# Fitting a minibinder to osmotically inducible protein C

The starting design is a helical minibinder of 84 residues. Its first helix lies across a lysine-rich, largely helical surface of osmotically inducible protein C from Alteromonadaceae, and the following loop extends the interface.

Target sequence: MSTQKLNVSWQGKRQFLGTATNGQQTFMDGPPSAGGEDKGIRPMEMVLMGLAGCSAFDVVSILEKKKKTIANCEINVSAQRADAIPAVFEKIHLEFVISGQNISAKAAQQAVELSVDKYCSVAAMLKAGGVEITYEINTSE

Starting binder: GSPSLAEIKEVFIMSDYTIMIAKGGGDDLSDDEIEEMFKDYISELKDLRANETNPEILAMIQEQLDETKEAFAEFLAARAARHQ

Folding the sequences together gives this model.
Amino acid sequence: MSTQKLNVSWQGKRQFLGTATNGQQTFMDGPPSAGGEDKGIRPMEMVLMGLAGCSAFDVVSILEKKKKTIANCEINVSAQRADAIPAVFEKIHLEFVISGQNISAKAAQQAVELSVDKYCSVAAMLKAGGVEITYEINTSE
Amino acid sequence: GSPSLAEIKEVFIMSDYTIMIAKGGGDDLSDDEIEEMFKDYISELKDLRANETNPEILAMIQEQLDETKEAFAEFLAARAARHQ
């Protein structure tokens, strides 16, 4: 088992450049009220994006192995932070919107359940920290 | 070479998915198709077991294999009862 490494480099004020293991890059930044310039993703929002992306990866993988034709897979995320310092996430809700040929509501529900409830590493880590994660699934053709 | 954790996870997901559809439906698969899925993923779990050396991971593979075989036996018994 190898150690995963990546780089986060300060760009001035509150902007940071993240460079992933595969060389892909993204900017993080804060709001002007916190000394930033809104020139990048908020760090806490990157956590939410990681959760949505990790769980959707599993869902797409399951449905593709079932030879479903997926036209779209979109996740709308809402979250509540604690009224505390630090203001951790307490509740996160994931709305999966999945479209494609022959994707039944039950099949989509089962795929999301397997990911969010069991196999998604981000979901598992957040739940171990006390975060409540709920989801709903909407399907169409 | 040795299977990666990602490869093991993928087989675990699909074996659990097979168990879910065998018990509750929700996919428009025939009994023949579900039986084939059980056989395929049991075979893949056995292959993972044969190529893994880490005892903690081996225990996880064995647990998944036992659970999938048990579910398969239940599926076959239920299928046989429907044809009587």

The binder's I13, M14 and Y17 gather around the target's I62, while its K9 and D16 pair with the target's D58 and K118. Every structure and outcome here is a computational prediction, with no laboratory measurement behind it.

Each trial is compared with the parent sequence, the best design so far. Replacements are always in the binder, and the partners they touch belong to the target.

## The face of the first helix

M20 rests against the target's Q110 and L114. Would M to K at position 20 make a stronger or a weaker candidate? Neither; the predictions look equivalent, and the parent sequence stays. Lysine's long stem keeps both contacts and its tip adds a salt bridge to E113, without evident gain.

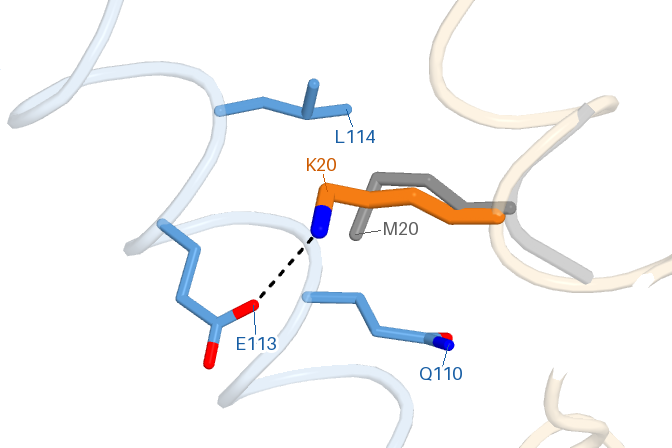
M to K at position 20 beside the target's Q110, E113 and L114, with the old side chain gray, the new one orange and target residues blue. Throughout, dashed lines are the polar contacts of just the one model drawn; only those that persist from model to model count as bonds in the text.

Y17 lies against I62, K66, Q110 and L114, M20 shares the last two, and I21 grazes Q110. How would Y to F at position 17, M to T at 20 and I to V at 21 change the interaction? It is predicted to weaken greatly, with no reliable pose remaining. All three side chains shrink, perhaps leaving too little to fill the interface.

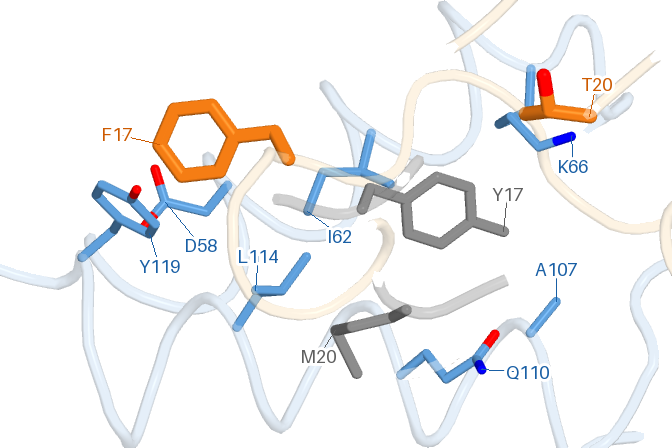
Y to F at position 17 and M to T at 20, overlaid on the earlier pose near the target's I62, K66, Q110 and L114.

K9 pairs with D58, I13 touches D58, I62 and Y119, and Y17 also covers I62. Assume K to R at position 9, I to P at 13 and Y to N at 17. Is binding predicted to drop? Yes, steeply, and again the binder cannot be placed with confidence. Proline tends to break helices and asparagine cannot match a ring's surface, so either could contribute.

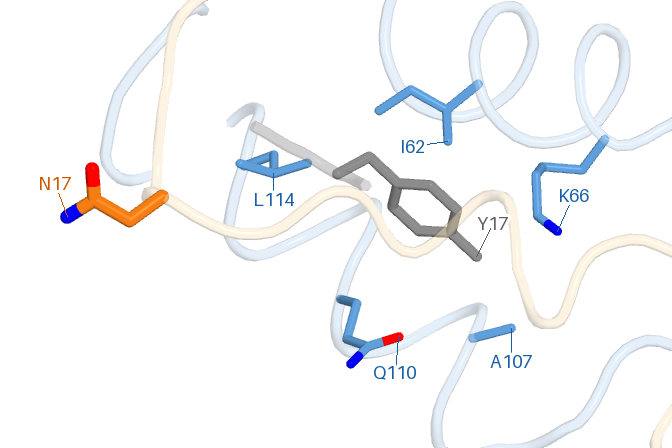
Y to N at position 17, overlaid on the earlier pose near the target's I62, K66 and L114.

E10 pairs with K65, M14 touches I62 and K65, and D16 bonds to K118 and Y119. Do E to T at position 10, M to Q at 14 and D to M at 16 bring stronger binding? No; predicted binding matches the parent sequence, which stands. T10 loses contact, but Q14 hydrogen-bonds to K65 and the S61 backbone, and M16 settles against L114 and Y119. These and new contacts with K67 may offset the two lost salt bridges.

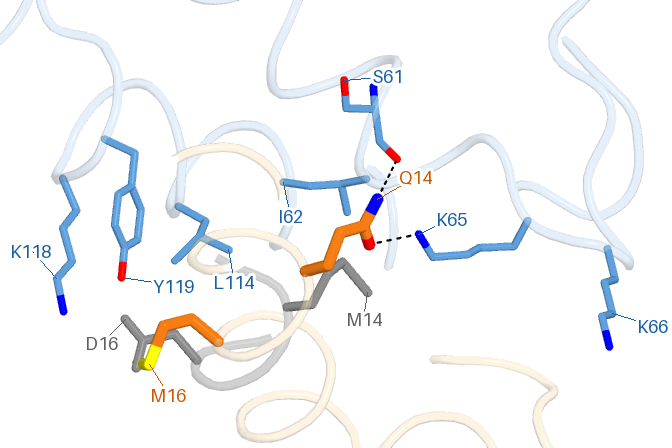
D to M at position 16 and M to Q at 14, with the target's S61, K65, L114, K118 and Y119.

F12 leans on Y119, Q64 grazes it, and G24's backbone bonds to K106. What is expected of F to K at position 12, G to Q at 24 and Q to W at 64? Probably unchanged binding, so nothing carries forward. Q24 keeps the backbone bond and W64 finds no lasting partner. K12 still leans on Y119 and adds a hydrogen bond, perhaps balancing repulsion from K118.

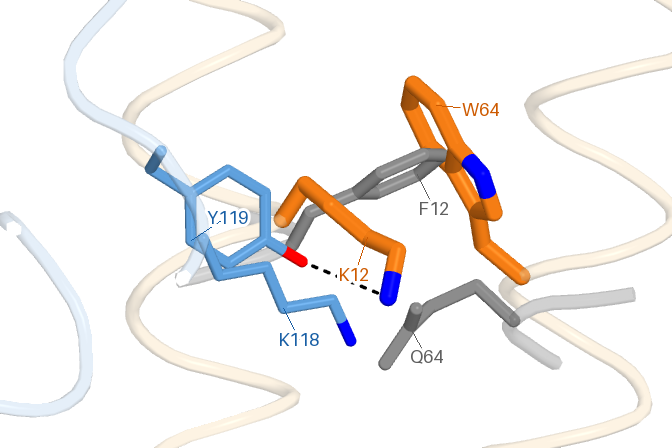
F to K at position 12 and Q to W at 64, with the target's K118 and Y119.

## The helix and its adjoining loop

I13 sits among D58, I62 and Y119, G24 bonds to K106, and L29 brushes K66. Could I to M at position 13, G to E at 24 and L to E at 29 weaken the interaction? Unlikely; it is predicted to strengthen greatly, and this becomes the parent sequence. Flexible M13 also reaches L114, E29 forms a salt bridge with K66, and E24 keeps the backbone bond despite nearing the like-charged E113. Fuller packing and acids near lysines are plausible causes, though the credit cannot be divided.

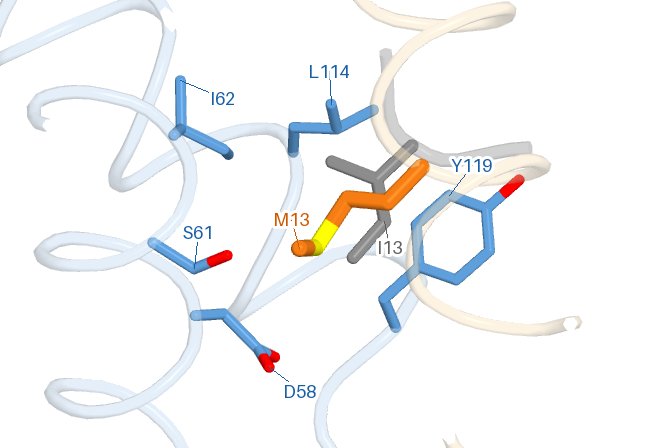
I to M at position 13, with the target's D58, I62, L114 and Y119.

M20 touches Q110 and L114, and G25's backbone bonds to K106 and Q110. Would M to I at position 20 with G to V at 25 be a stronger or a weaker candidate? Weaker, by prediction. I20 loses L114 and V25 loses the Q110 bond. Branched side chains may lack the reach and backbone freedom needed here.

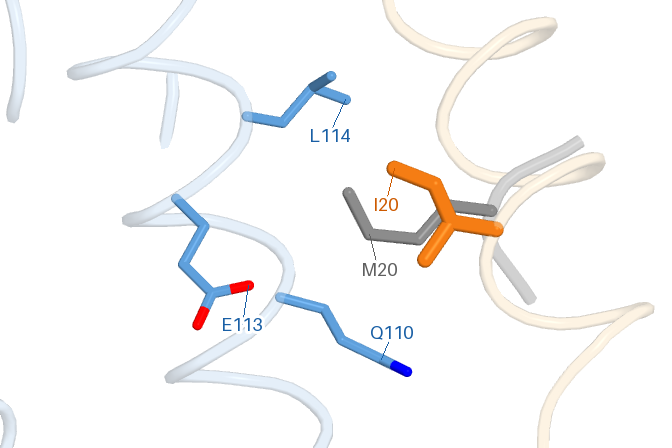
M to I at position 20, with the target's Q110, E113 and L114.

D28 forms a salt bridge with K68. How would D to Y at position 28 change the interaction? It is expected to weaken it. Tyrosine finds no stable partner, and Y17 slips from Q110. Despite contacts gained elsewhere, this lone replacement suggests that the loop's negative charge matters.

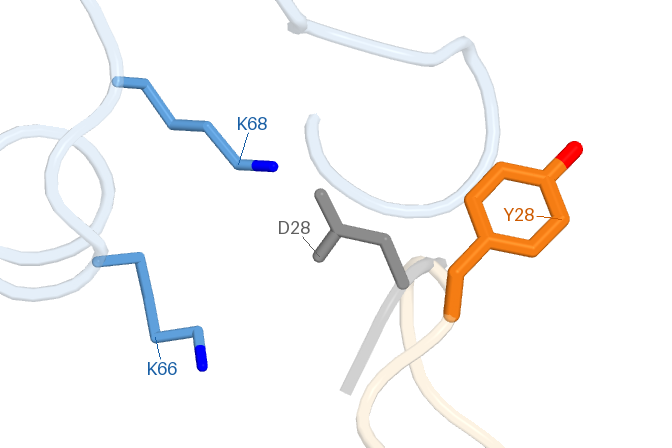
D to Y at position 28, with the target's K66 and K68.

F12 rests on Y119 and bonds to it through the backbone. Assume F to L at position 12. Is binding predicted to drop? No, it stays level, and F12 is kept. Leucine preserves both contacts, so a ring seems unnecessary.

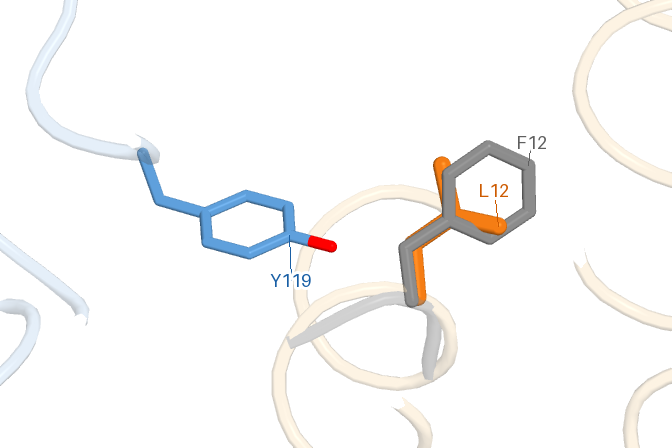
F to L at position 12, with the target's Y119.

M20 still lies on Q110 and L114, while G26 skims K106 and Q110. Do M to K at position 20 and G to S at 26 bring stronger binding? Yes, in the prediction, and both join the parent sequence. K20 lies along Q110 and pairs with E113, E24 gains a hydrogen bond to Q110, and S26 only grazes K106. Since K20 alone changed little earlier, the gain may depend on S26 or on the newly acidic E24 nearby.

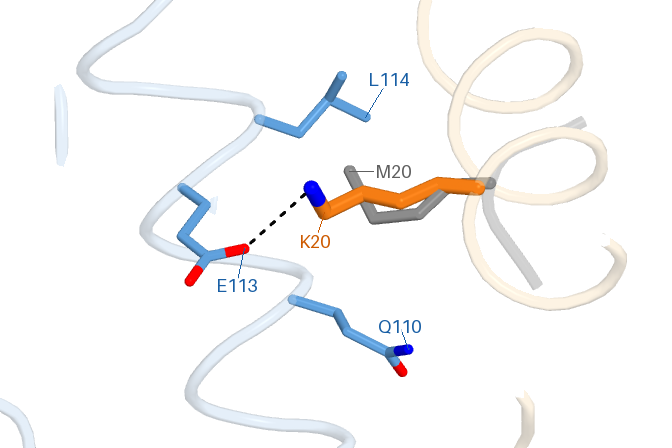
M to K at position 20, with the target's Q110, E113 and L114.

K9 pairs with D58, M13 touches D58, I62 and Y119, and E24 bonds to K106 and Q110. What is expected of K to F at position 9, M to L at 13 and E to D at 24? Probably diminished binding. F9 keeps only Y119, L13 trades D58 for L114, and the shorter D24 misses Q110. The lost polar bonds may be the cost.

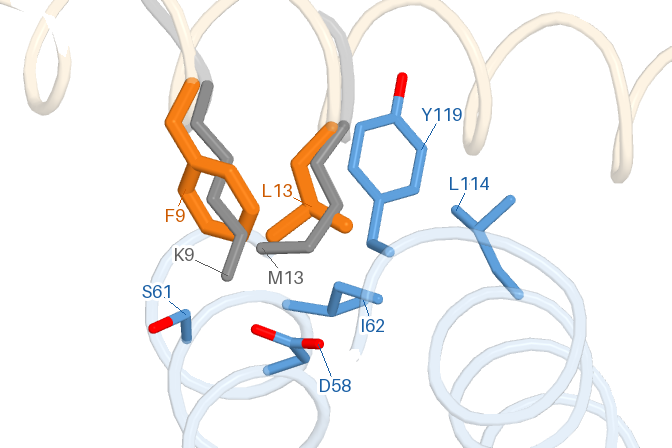
M to L at position 13 and K to F at 9, with the target's D58, I62, L114 and Y119.

## The second helix and the charged rim

M37, in the second helix, has no lasting target contact. Could M to A at position 37 weaken the interaction? Unlikely; it is predicted to strengthen it, and A37 enters the parent sequence. Alanine merely brushes K66, while E10 now lies against K65 and D28 against S104. Removing bulk may let the binder settle, but the contacts offer no firm explanation.

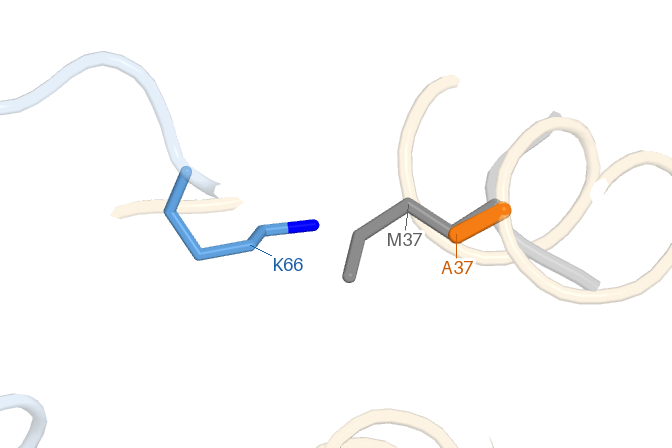
M to A at position 37, with the target's K66.

D16 pairs with K118 and touches L114 and Y119, D27 rests on K106, and Q64 grazes Y119. Would D to S at position 16, D to Y at 27 and Q to K at 64 make a stronger or a weaker candidate? Much weaker, the prediction says. S16 loses the salt bridge, Y27 stays on K106, and K64 bonds to Y119 but approaches K118. Removing two acids and adding a base probably suits this positive surface poorly.

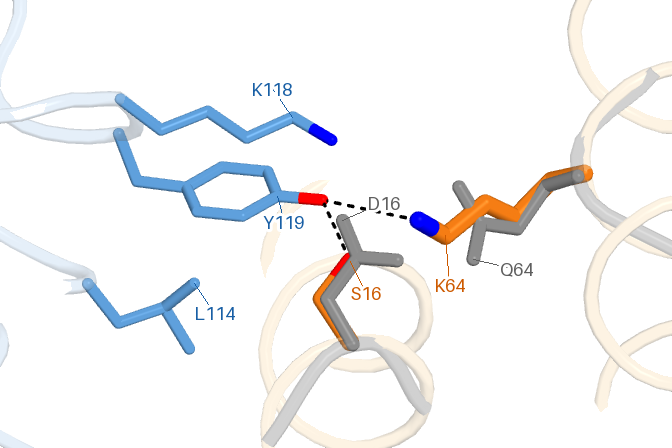
D to S at position 16 and Q to K at 64, with the target's L114, K118 and Y119.

K9 touches D58 and Y119, S26 skims K106, and D31 has no regular partner. How would K to R at position 9, S to D at 26 and D to E at 31 change the interaction? It is predicted to weaken. R9 keeps the salt bridge and adds a bond to Y119's backbone, while D26 and E31 contribute little contact. E29 loses its packing against K66, but the cause of the decline is unclear.

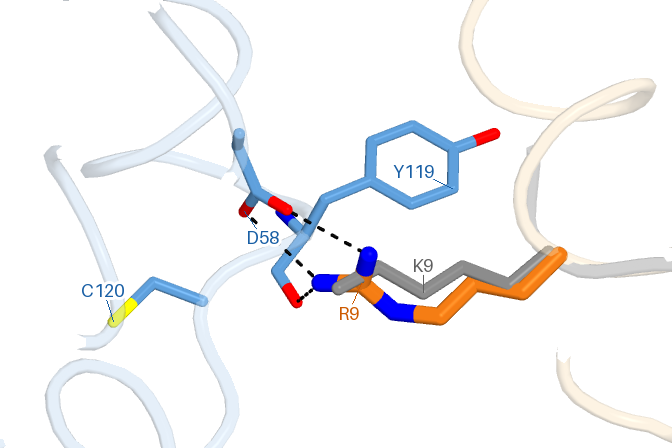
K to R at position 9, with the target's D58, Y119 and C120.

K20 pairs with E113, E24 bonds to K106 and Q110, and D27 rests on K106. Assume K to R at position 20, E to S at 24 and D to S at 27. Is binding predicted to drop? Yes, sharply. R20 keeps the salt bridge, but both serines lose contact and G25 releases Q110, suggesting that the loop's hold has loosened.

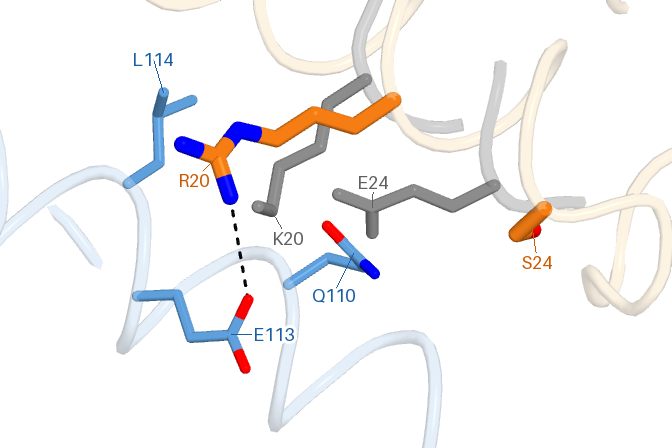
K to R at position 20 and E to S at 24, with the target's Q110, E113 and L114.

K9 pairs with D58, and E24 bonds to K106 and Q110 close to E113. Do K to Y at position 9 and E to R at 24 bring stronger binding? No, predicted binding falls a long way. Y9 replaces the salt bridge with hydrogen bonds to D58 and Y119's backbone, while R24 pairs with E113 but loses Q110. That new pair may not compensate for the lost bridge and a positive charge beside K106.

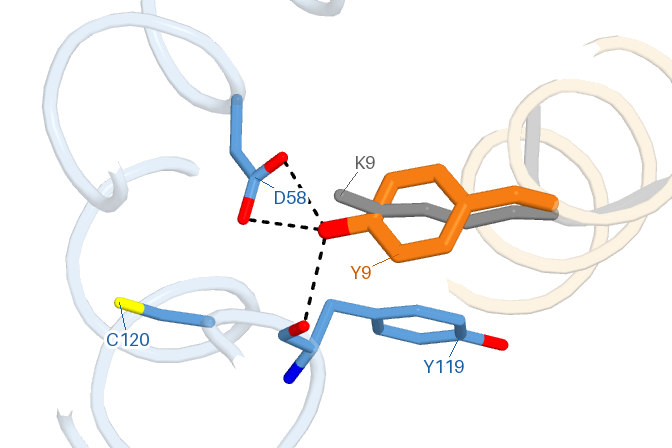
K to Y at position 9, with the target's D58, Y119 and C120.

E10, K20 and E29 pair with K65, E113 and K66 respectively. What is expected of E to D at position 10, K to R at 20 and E to K at 29? Probably much diminished binding. R20 keeps its bridge, but D10 falls short of pairing with K65, K29 sets like charge against K66, and D28 lets go of S104. Poorer charge matching is a likely reason.

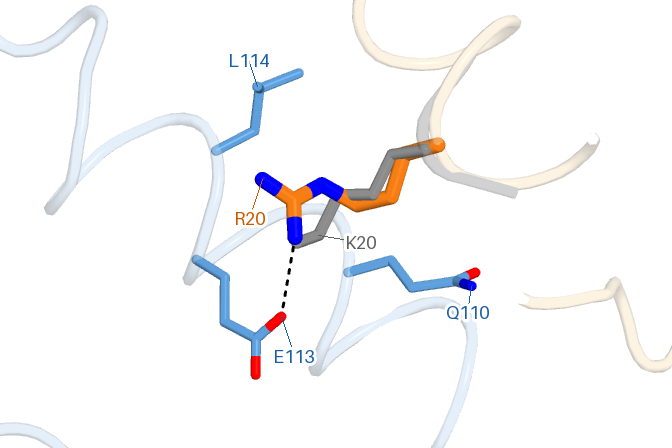
K to R at position 20, with the target's Q110, E113 and L114.

## What this target wants

The best design carries M13, K20, E24, S26, E29 and A37. It has a confidently modelled interface and is predicted to bind far better than the start.

Final binder: GSPSLAEIKEVFMMSDYTIKIAKEGSDDESDDEIEEAFKDYISELKDLRANETNPEILAMIQEQLDETKEAFAEFLAARAARHQ

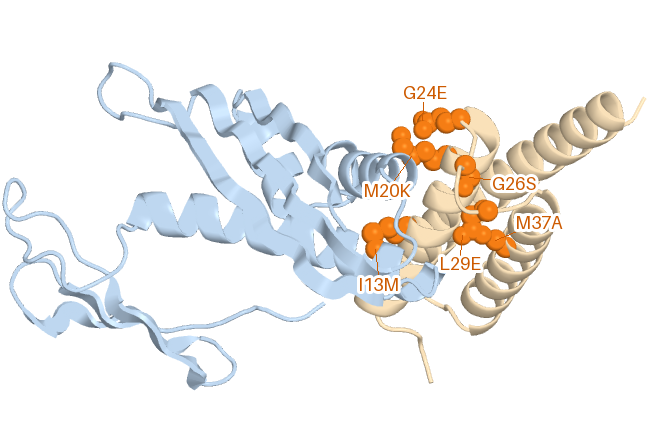
The final complex, with the target pale blue, the binder pale orange and side chains that differ from the start as orange spheres.

The predictions favor large side chains on the binder's first helix, with M13, M14 and Y17 covering the target's I62, and Y17 extending to L114. Position 12 is more forgiving, accepting leucine or lysine against Y119.

Around this center they favor matched charges. The binder's K9 and K20 meet the target's D58 and E113, and its E10, D16, D28 and E29 meet K65, K118, K68 and K66, although the acids at 10 and 16 can be traded for other contacts. They also favor the binder's E24 and D27 near the target's K106, glycine at 25 and a small residue at 37.

They disfavor proline in the first helix, shrinking the central side chains, and removing or reversing the acids in and beside the loop. Most of these lessons come from combined replacements; the clearest single-position evidence is for aspartate at 28 and alanine at 37.